The binder covers a patch on a blue-light sensor protein from Shimia, of the family that uses FAD. The patch combines a helix bearing both hydrophobic and charged side chains, a strand, nearby loops and part of a helix toward the C-terminus.

The target sequence, which may be one domain of the protein: MKFVIYNSLSLHPAFETVDMEILREAFKFNATHGITGFLYRCHQHYYQYFEGTADIVDDLLPRIAKDKRHTDFQVLQVDDISSRRFTGWSMGYSRAASELQSALLSPSSSAEDVRERLTLEAQKQRATHIPPQKKM

The starting design, a 69-residue minibinder: MRRAERFRRYLRMALEDPDRMLRYMERSPDREAREAARRIRRKLRERGIGDYHAFVIVELYEFLERRAR

Structure prediction before any mutation:
Amino acid sequence: MKFVIYNSLSLHPAFETVDMEILREAFKFNATHGITGFLYRCHQHYYQYFEGTADIVDDLLPRIAKDKRHTDFQVLQVDDISSRRFTGWSMGYSRAASELQSALLSPSSSAEDVRERLTLEAQKQRATHIPPQKKM
Amino acid sequence: MRRAERFRRYLRMALEDPDRMLRYMERSPDREAREAARRIRRKLRERGIGDYHAFVIVELYEFLERRAR
């Protein structure tokens, strides 16, 4: 399997429907093709990790790079992995909390910084997820 | 107000706290909103916990699109 980490500049303001359109398309594609990953929006920039079989990752990467909804597409890392990091995340998503400085990323953030932030965001969402309730 | 602007407002609310938004929908006087929230909860149970926020956001977006028609 391979993974990719990239950042890019969104061509649309925050809180417009374009992020939802991206999520809807990615969620459907990723679930169908065994891609798992997490997308993070910090101010005007996207930061994403995605992983899957090498053939699918190699096919998807240039399609993302050519997507007209963003520009300044920059691959931070591409590498082989033996097991998934985001199992169960067909397309995770978070937005940076503007009041929390430690949640901020920039285009100069390293691949490791991006990966660590996305991992933390996924952990936070799992921690807030309410398990099925057993009434007693 | 334009339809797109209403969509942005509702989607922003869901992006900030999807679970809170689902809870409000479950208690809505609007039957369609209550039914949509129950459907989203059922689908979440079928899919597991990993996709929670993105899945809720996508399902809410589709509900709002249909309703704005």
């Amino acid at each position: 399997m391979k993974f990719v980490i990239y950042n890019s500049l969104s061509l649309h303001p925050a809180f417009e429907t374009v992020d939802m359109e991206i999520l809807r398309e990615a969620f459907k594609f990723n679930a169908t093709h065994g891609i798992t990953g997490f997308l993070y929006r910090c101010h005007q920039h996207y930061y994403q990790y995605f992983e899957g079989t090498a053939d699918i990752v190699d096919d998807l990467l240039p399609r993302i790079a050519k997507d007209k909804r963003h520009t300044d597409f920059q691959v931070l890392q591409v590498d082989d992995i033996s097991s998934r990091r985001f199992t169960g995340w067909s397309m995770g998503y978070s937005r940076a909390a503007s009041e929390l400085q430690s949640a901020l990323l920039s285009p100069s953030s390293s691949a490791e910084d991006v990966r660590e932030r996305l991992t933390l965001e996924a952990q936070k969402q799992r921690a807030t997820h309410i398990p099925p309730q057993k009434k007693m | 107000m334009r339809r797109a602007e209403r969509f942005r407002r509702y989607l922003r609310m869901a992006l900030e706290d999807p679970d809170r938004m689902l809870r409000y929908m479950e208690r809505s006087p609007d039957r369609e909103a209550r039914e949509a929230a129950r459907r989203i909860r059922r689908k979440l149970r079928e899919r597991g916990i990993g996709d929670y926020h993105a899945f809720v956001i996508v399902e809410l977006y589709e509900f709002l699109e249909r309703r704005a028609r």

All structures and binding outcomes here are predictions, with no experimental measurements behind them. Each mutant is made from the running best, initially the starting design, which the model cannot place on the target with confidence.

By the model's reckoning, the mutant with proline in place of Ile49 and isoleucine in place of Gly50 is about as good a binder as the running best. Both positions lie in a binder loop. Pro49 grazes the target's Arg126, and Ile50 rests against its Gly88 and Trp89. These contacts bring no clear advantage, and neither substitution is kept.

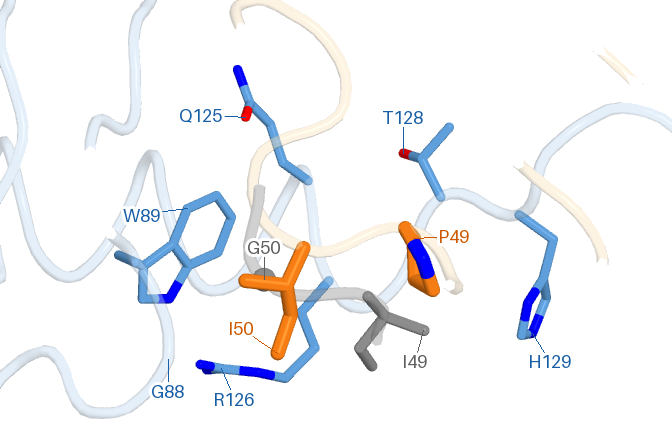
Proline in place of Ile49 and isoleucine in place of Gly50, with old side chains gray, new ones orange, and target residues including Gly88, Trp89 and Arg126 blue. In every panel, a dashed line is a polar contact in that particular model; the text counts only contacts that most of the models share.

Against the running best, leucine in place of Ala4 together with proline in place of Ile49 likely ties on binding. This mutant, altered in the first helix and the loop, has no reliable placement, so there are no contacts to interpret. The starting design stays.

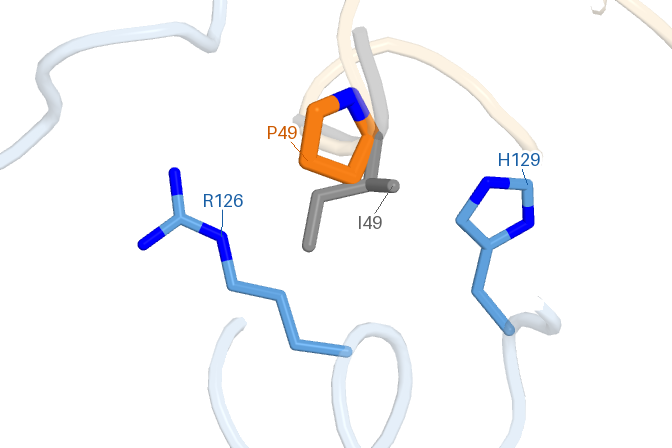
Proline in place of Ile49, with the target's Arg126 and His129.

The next mutant has leucine in place of Arg8 and histidine in place of Ala54. Predicted verdict: a loss. The substitutions sit in the first and fourth helices, but the binder's position is uncertain before and after, leaving the loss unexplained. Both are dropped.

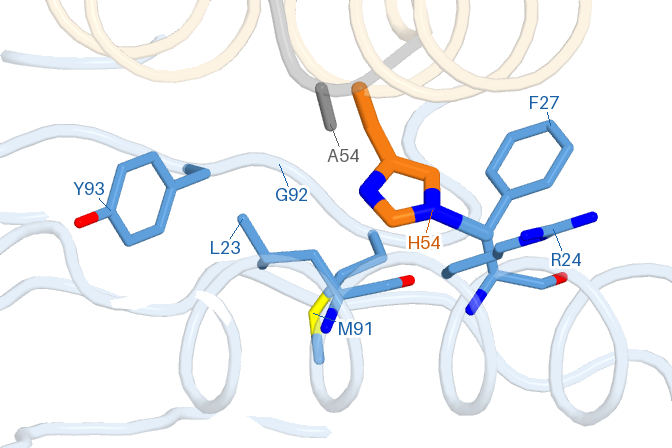
Histidine in place of Ala54, with target residues including Leu23, Phe27, Met91 and Tyr93.

For valine in place of Phe55 and proline in place of Glu65, the computed effect on binding is roughly null. Both are in the fourth helix. Proline generally disrupts helices, but neither design docks convincingly, so there may be little binding to lose. Neither is adopted.

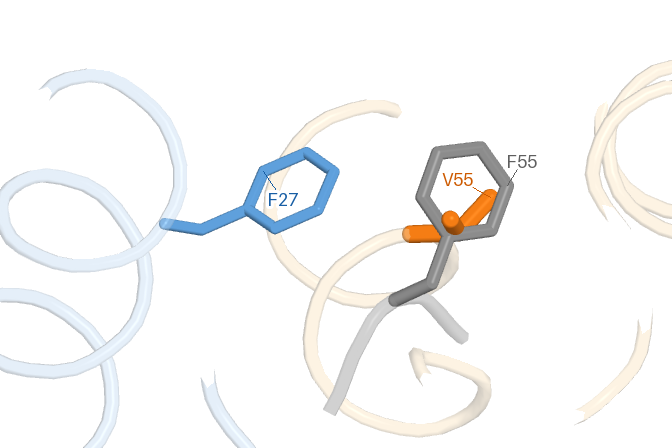
Valine in place of Phe55, with the target's Phe27.

With methionine in place of Arg47 and aspartate in place of Val58, the binder about matches the running best in the model. These changes to the third and fourth helices still give no settled arrangement on the target, and the starting design remains.

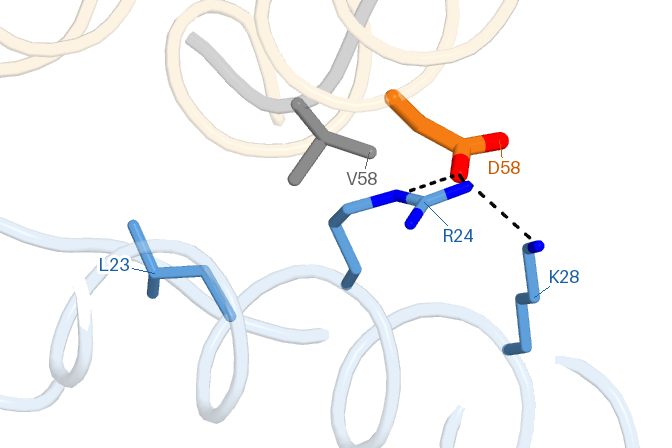
Aspartate in place of Val58, with the target's Leu23, Arg24 and Lys28.

With aspartate in place of Gly48 and serine in place of Ala54, predicted affinity for the target goes up. The binder now has a defined position. Ser54, in the fourth helix, hydrogen bonds to the backbone of the target's Met91 and Tyr93, while Asp48 in the loop brushes the target's Pro131. A small hydroxyl that satisfies exposed backbone groups is a plausible anchor, although neither substitution is tested alone. Both are carried forward.

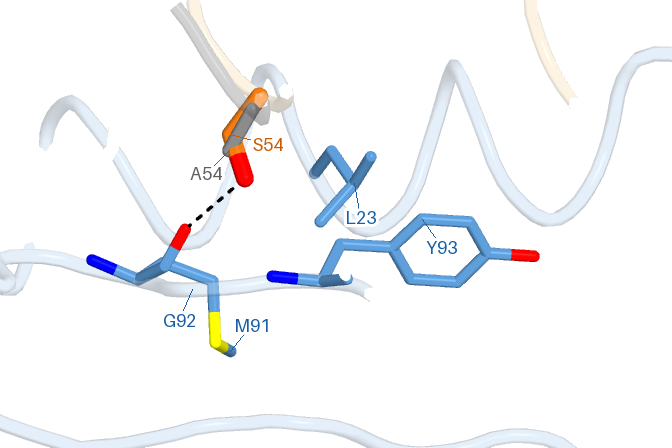
Serine in place of Ala54, with the target's Leu23, Met91, Gly92 and Tyr93.

By the model's reckoning, the mutant with arginine in place of Leu11 and phenylalanine in place of Tyr52 is a stronger binder than the running best. In the first helix, Leu11 lies against the target's Glu16 and Met20. Arg11 keeps the Met20 contact, adds Thr17, forms a salt bridge with Glu16 and hydrogen bonds to the backbone of Phe15, so a positive charge appears to suit this acidic spot. In the fourth helix, Phe52 gives up tyrosine's hydrogen bond to the target's Thr128, but still touches His129 and adds Gln125. The pair is kept, with the credit undivided.

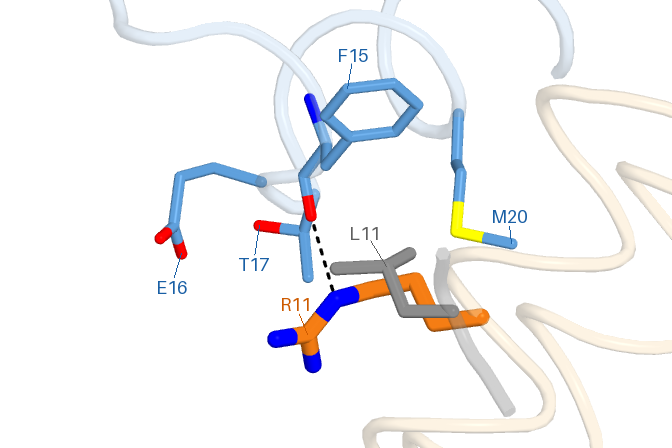
Arginine in place of Leu11, with the target's Phe15, Glu16, Thr17 and Met20.

Against the running best, leucine in place of Ile57 is predicted to lose on binding by a wide margin. Ile57, in the fourth helix, nestles among the target's Met20, Leu23 and Tyr93, whereas leucine reaches only Leu23. The binder's first helix also loses contacts with the target's Phe15 and Tyr93. Since the two side chains are isomers, shape is the probable cause. Ile57 stays.

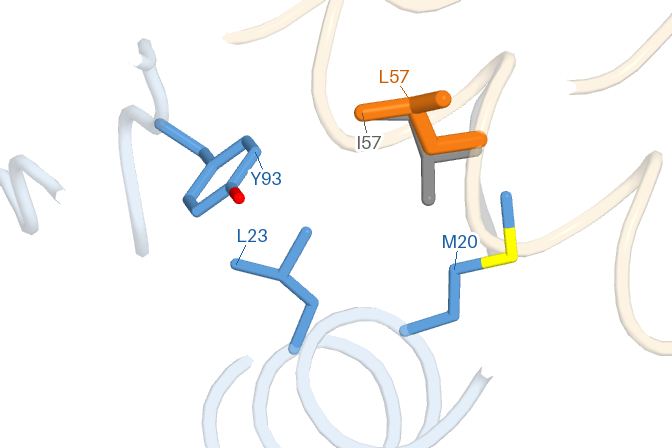
Leucine in place of Ile57, with the target's Met20, Leu23 and Tyr93.

Next comes aspartate in place of Glu62. Predicted verdict: a loss. Either acid forms a salt bridge from the fourth helix to the target's Arg24, so the contacts alone do not explain the difference. The shorter aspartate may make the bridge with poorer geometry. Glutamate is retained.

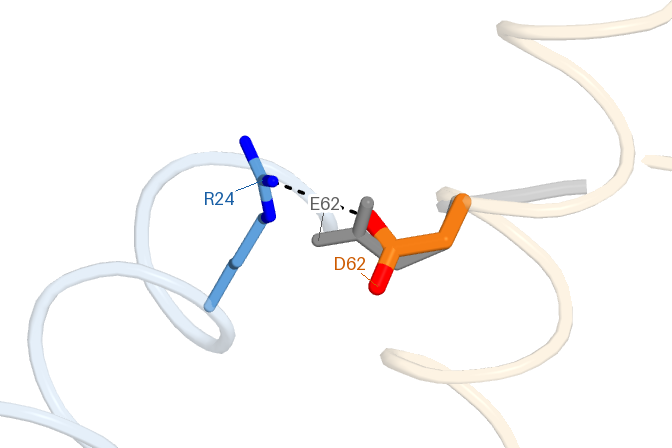
Aspartate in place of Glu62, with the target's Arg24.

For isoleucine in place of Gly50 and phenylalanine in place of Tyr61, the computed effect on binding is favorable. The binder loop trades Gly50's backbone hydrogen bond with the target's Gly88 for packing against Gly88, Trp89 and Arg126. In the fourth helix, Phe61 covers the target's Thr17, Met20, Glu21 and Arg24 as tyrosine does, without the hydrogen bond to Glu21. Added nonpolar burial may outweigh the lost bonds, though the two contributions cannot be separated. Both enter the running best.

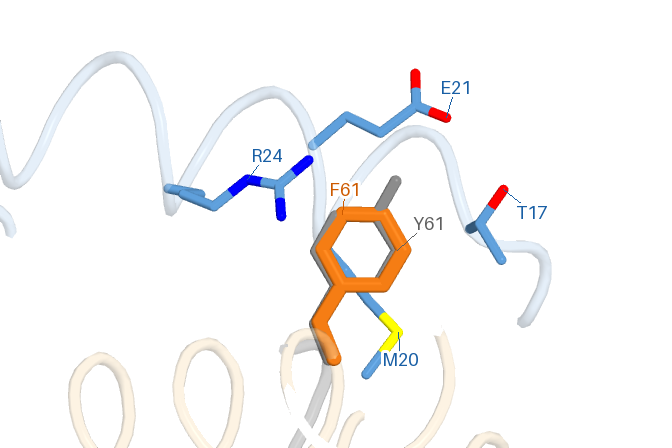
Phenylalanine in place of Tyr61, with the target's Thr17, Met20, Glu21 and Arg24.

With tryptophan in place of the binder's Glu16 and aspartate in place of Glu65, the modelled binder greatly underperforms the running best. Position 16, in the first helix, switches from the target's Phe15 to its Arg95, and the binder's Arg11 loses its hold on the target's Phe15 and Glu16. Asp65 preserves the salt bridge to the target's Arg24. The bulky tryptophan may displace the first helix, but the shorter acid could also contribute. Both are discarded.

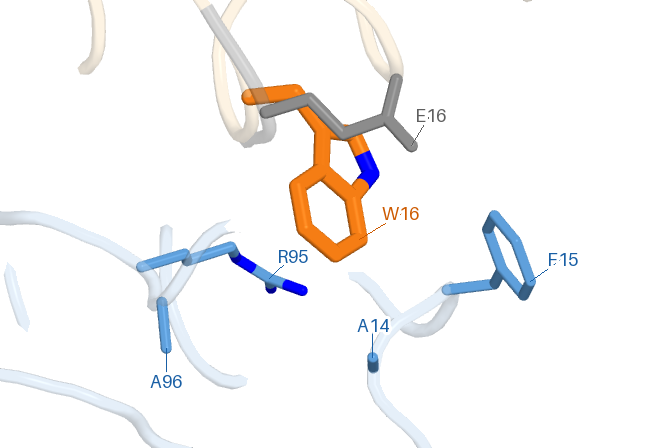
Tryptophan in place of the binder's Glu16, with the target's Ala14, Phe15, Arg95 and Ala96.

With asparagine in place of the binder's Asp19, predicted affinity goes up. The aspartate, in the second helix, has no lasting contact with the target, and the asparagine only skims the target's Thr128. So light a touch explains little, and removing the negative charge may matter more. Asn19 is kept.

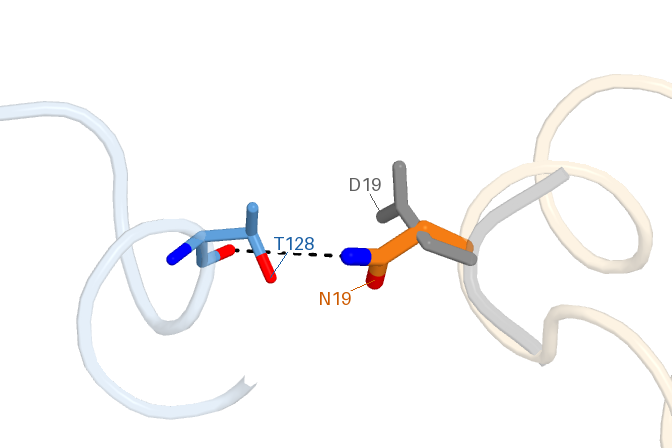
Asparagine in place of the binder's Asp19, with the target's Thr128.

By the model's reckoning, the mutant with leucine in place of Ile57 and isoleucine in place of Val58 is a weaker binder than the running best. Here Leu57 retains the target's Met20, Leu23 and Tyr93, and its neighbor Ile58 adds Phe27 to valine's contacts with Leu23 and Arg24. However, the binder's Arg11 and Arg12 lose packing on the target's Phe15 to Thr17 stretch, suggesting that changes on the fourth helix can unsettle the first. Neither is kept.

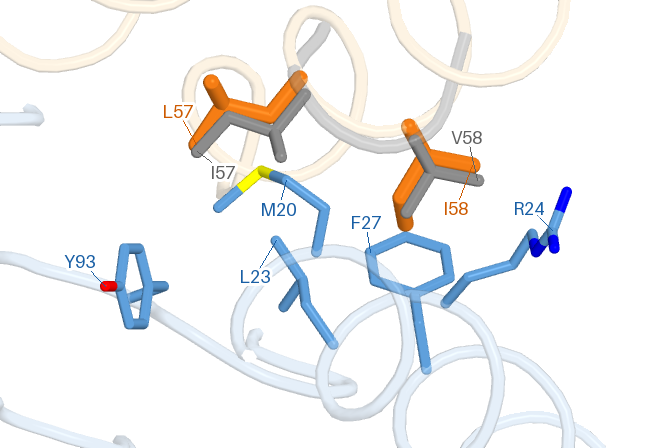
Leucine in place of Ile57 and isoleucine in place of Val58, with the target's Met20, Leu23, Arg24, Phe27 and Tyr93.

Against the running best, leucine in place of Ala36 with isoleucine in place of Val58 is expected to tie on binding. Position 36, in the third helix, makes no consistent target contact in either form. Ile58 again reaches the target's Phe27, but the binder's Phe55 loses it, so one contact may simply replace another. The running best is unchanged.

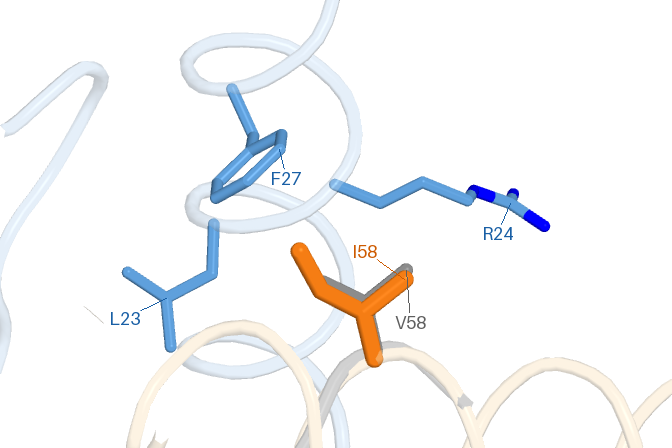
Isoleucine in place of Val58, with the target's Leu23, Arg24 and Phe27.

Leucine in place of Ile57 is tried alone on the current running best. Predicted verdict: a large loss. Leucine again keeps the target's Leu23 while letting go of Met20 and Tyr93, and the binder's Arg11, Arg12 and Leu15 lose their contacts with the target's Phe15. New contacts elsewhere, including a hydrogen bond from the binder's His53 to the target's Thr128, apparently do not compensate. Ile57 remains.

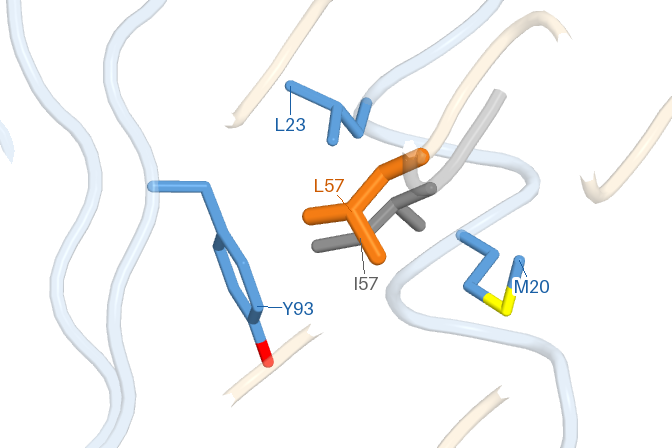
Leucine in place of Ile57, with the target's Met20, Leu23 and Tyr93.

For leucine in place of Arg11 and isoleucine in place of Val58, the computed effect on binding is unfavorable. Leu11 touches only the target's Met20, giving up the Phe15 hydrogen bond and the contacts with Glu16 and Thr17. Ile58 takes over the target's Phe27 from Phe55, and the binder's Ser54 loses its bond to the target's Tyr93. The missing arginine is a plausible cause, though it is not isolated here. Both substitutions are dropped.

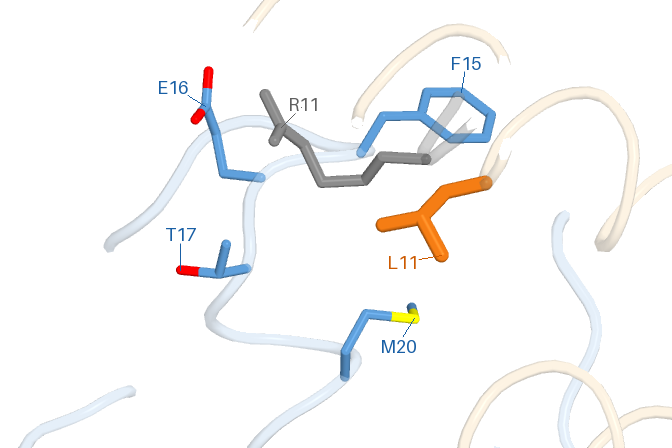
Leucine in place of Arg11, with the target's Phe15, Glu16, Thr17 and Met20.

With alanine in place of Arg20 and isoleucine in place of Val58, the binder is predicted to underperform the running best. Neither residue at binder position 20, in the second helix, steadily meets the target, and Ile58 makes the same exchange with Phe55 at the target's Phe27. The contacts do not account for the loss, which might involve the binder's charge or fold. The mutant is set aside.

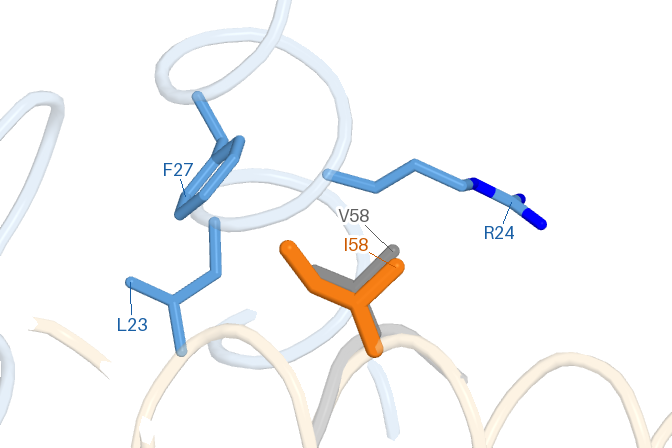
Isoleucine in place of Val58, with the target's Leu23, Arg24 and Phe27.

With valine in place of Leu15 and isoleucine in place of Val58, predicted affinity goes down sharply. In the first helix, Leu15 spans the target's Phe15 and Tyr93. The shorter valine keeps Tyr93 but leaves Phe15 for Met20 and Arg95, while Ile58 again adds Phe27. The binder's Glu16 also parts from the target's Phe15, and its His53 loses a hydrogen bond to the target's Gln125. Valine may seat the first helix poorly, although it is never tried alone. Neither substitution is kept.

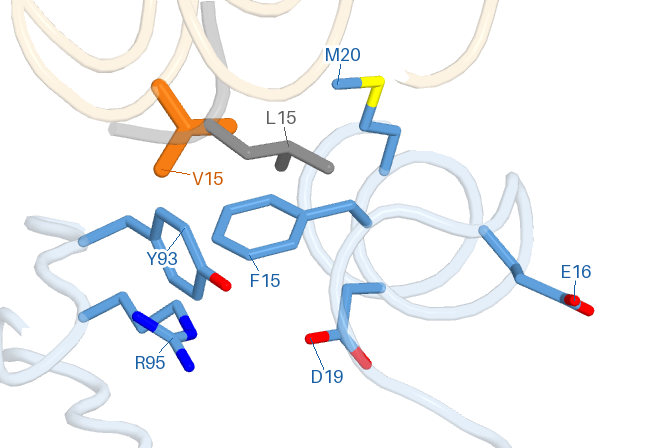
Valine in place of Leu15, with target residues including Phe15, Met20, Tyr93 and Arg95.

The best design overall is the mutant that introduces Asn19, which also inherits Arg11, Asp48, Ile50, Phe52, Ser54 and Phe61. It is predicted to bind far better than the starting design, with a confidently modelled interface.

Its sequence: MRRAERFRRYRRMALEDPNRMLRYMERSPDREAREAARRIRRKLRERDIIDFHSFVIVELFEFLERRAR

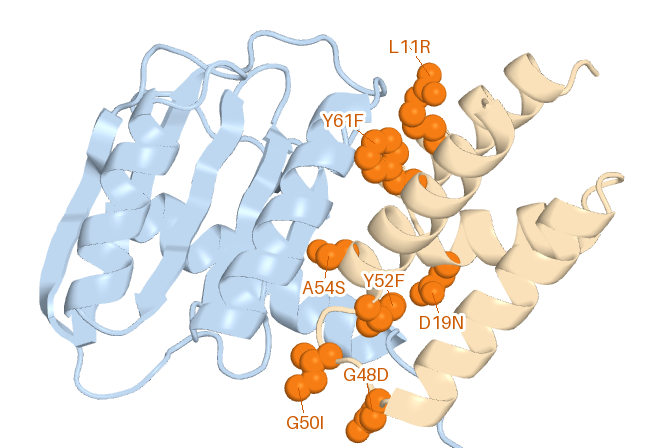
The whole final complex, with the target pale blue, the binder pale orange, and side chains that differ from the start as orange spheres.

The predictions favor a binder whose fourth helix lays a hydrophobic face against the target's Met20, Leu23, Phe27 and Tyr93. Isoleucine at binder position 57 is the clearest preference, accompanied by Phe55, Val58, Leu60 and an aromatic ring at 61. Polar contacts border this core: a small hydroxyl at 54 meets the backbone of the target's Met91 and Tyr93, and glutamates at 62 and 65 pair with its Arg24.

On the first helix, the predictions favor arginine at 11 and leucine at 15, which engage the target's loop around Phe15, and on the second, neutral asparagine over aspartate at 19. A hydrophobic residue at 50 covers the target's Trp89, while the binder's Asp48, Phe52 and His53 meet the region of the target's Gln125 and His129. Several of these preferences rest on paired substitutions or on contacts alone.

The predictions argue against leucine at 57 and a shortened acid at 62 and, less directly, against valine at 15 or tryptophan at 16. Enlarging Val58 to isoleucine brings no gain in any pairing tried. Above all, they favor keeping the first helix against the target's Phe15, since every large predicted loss comes with lost contact there.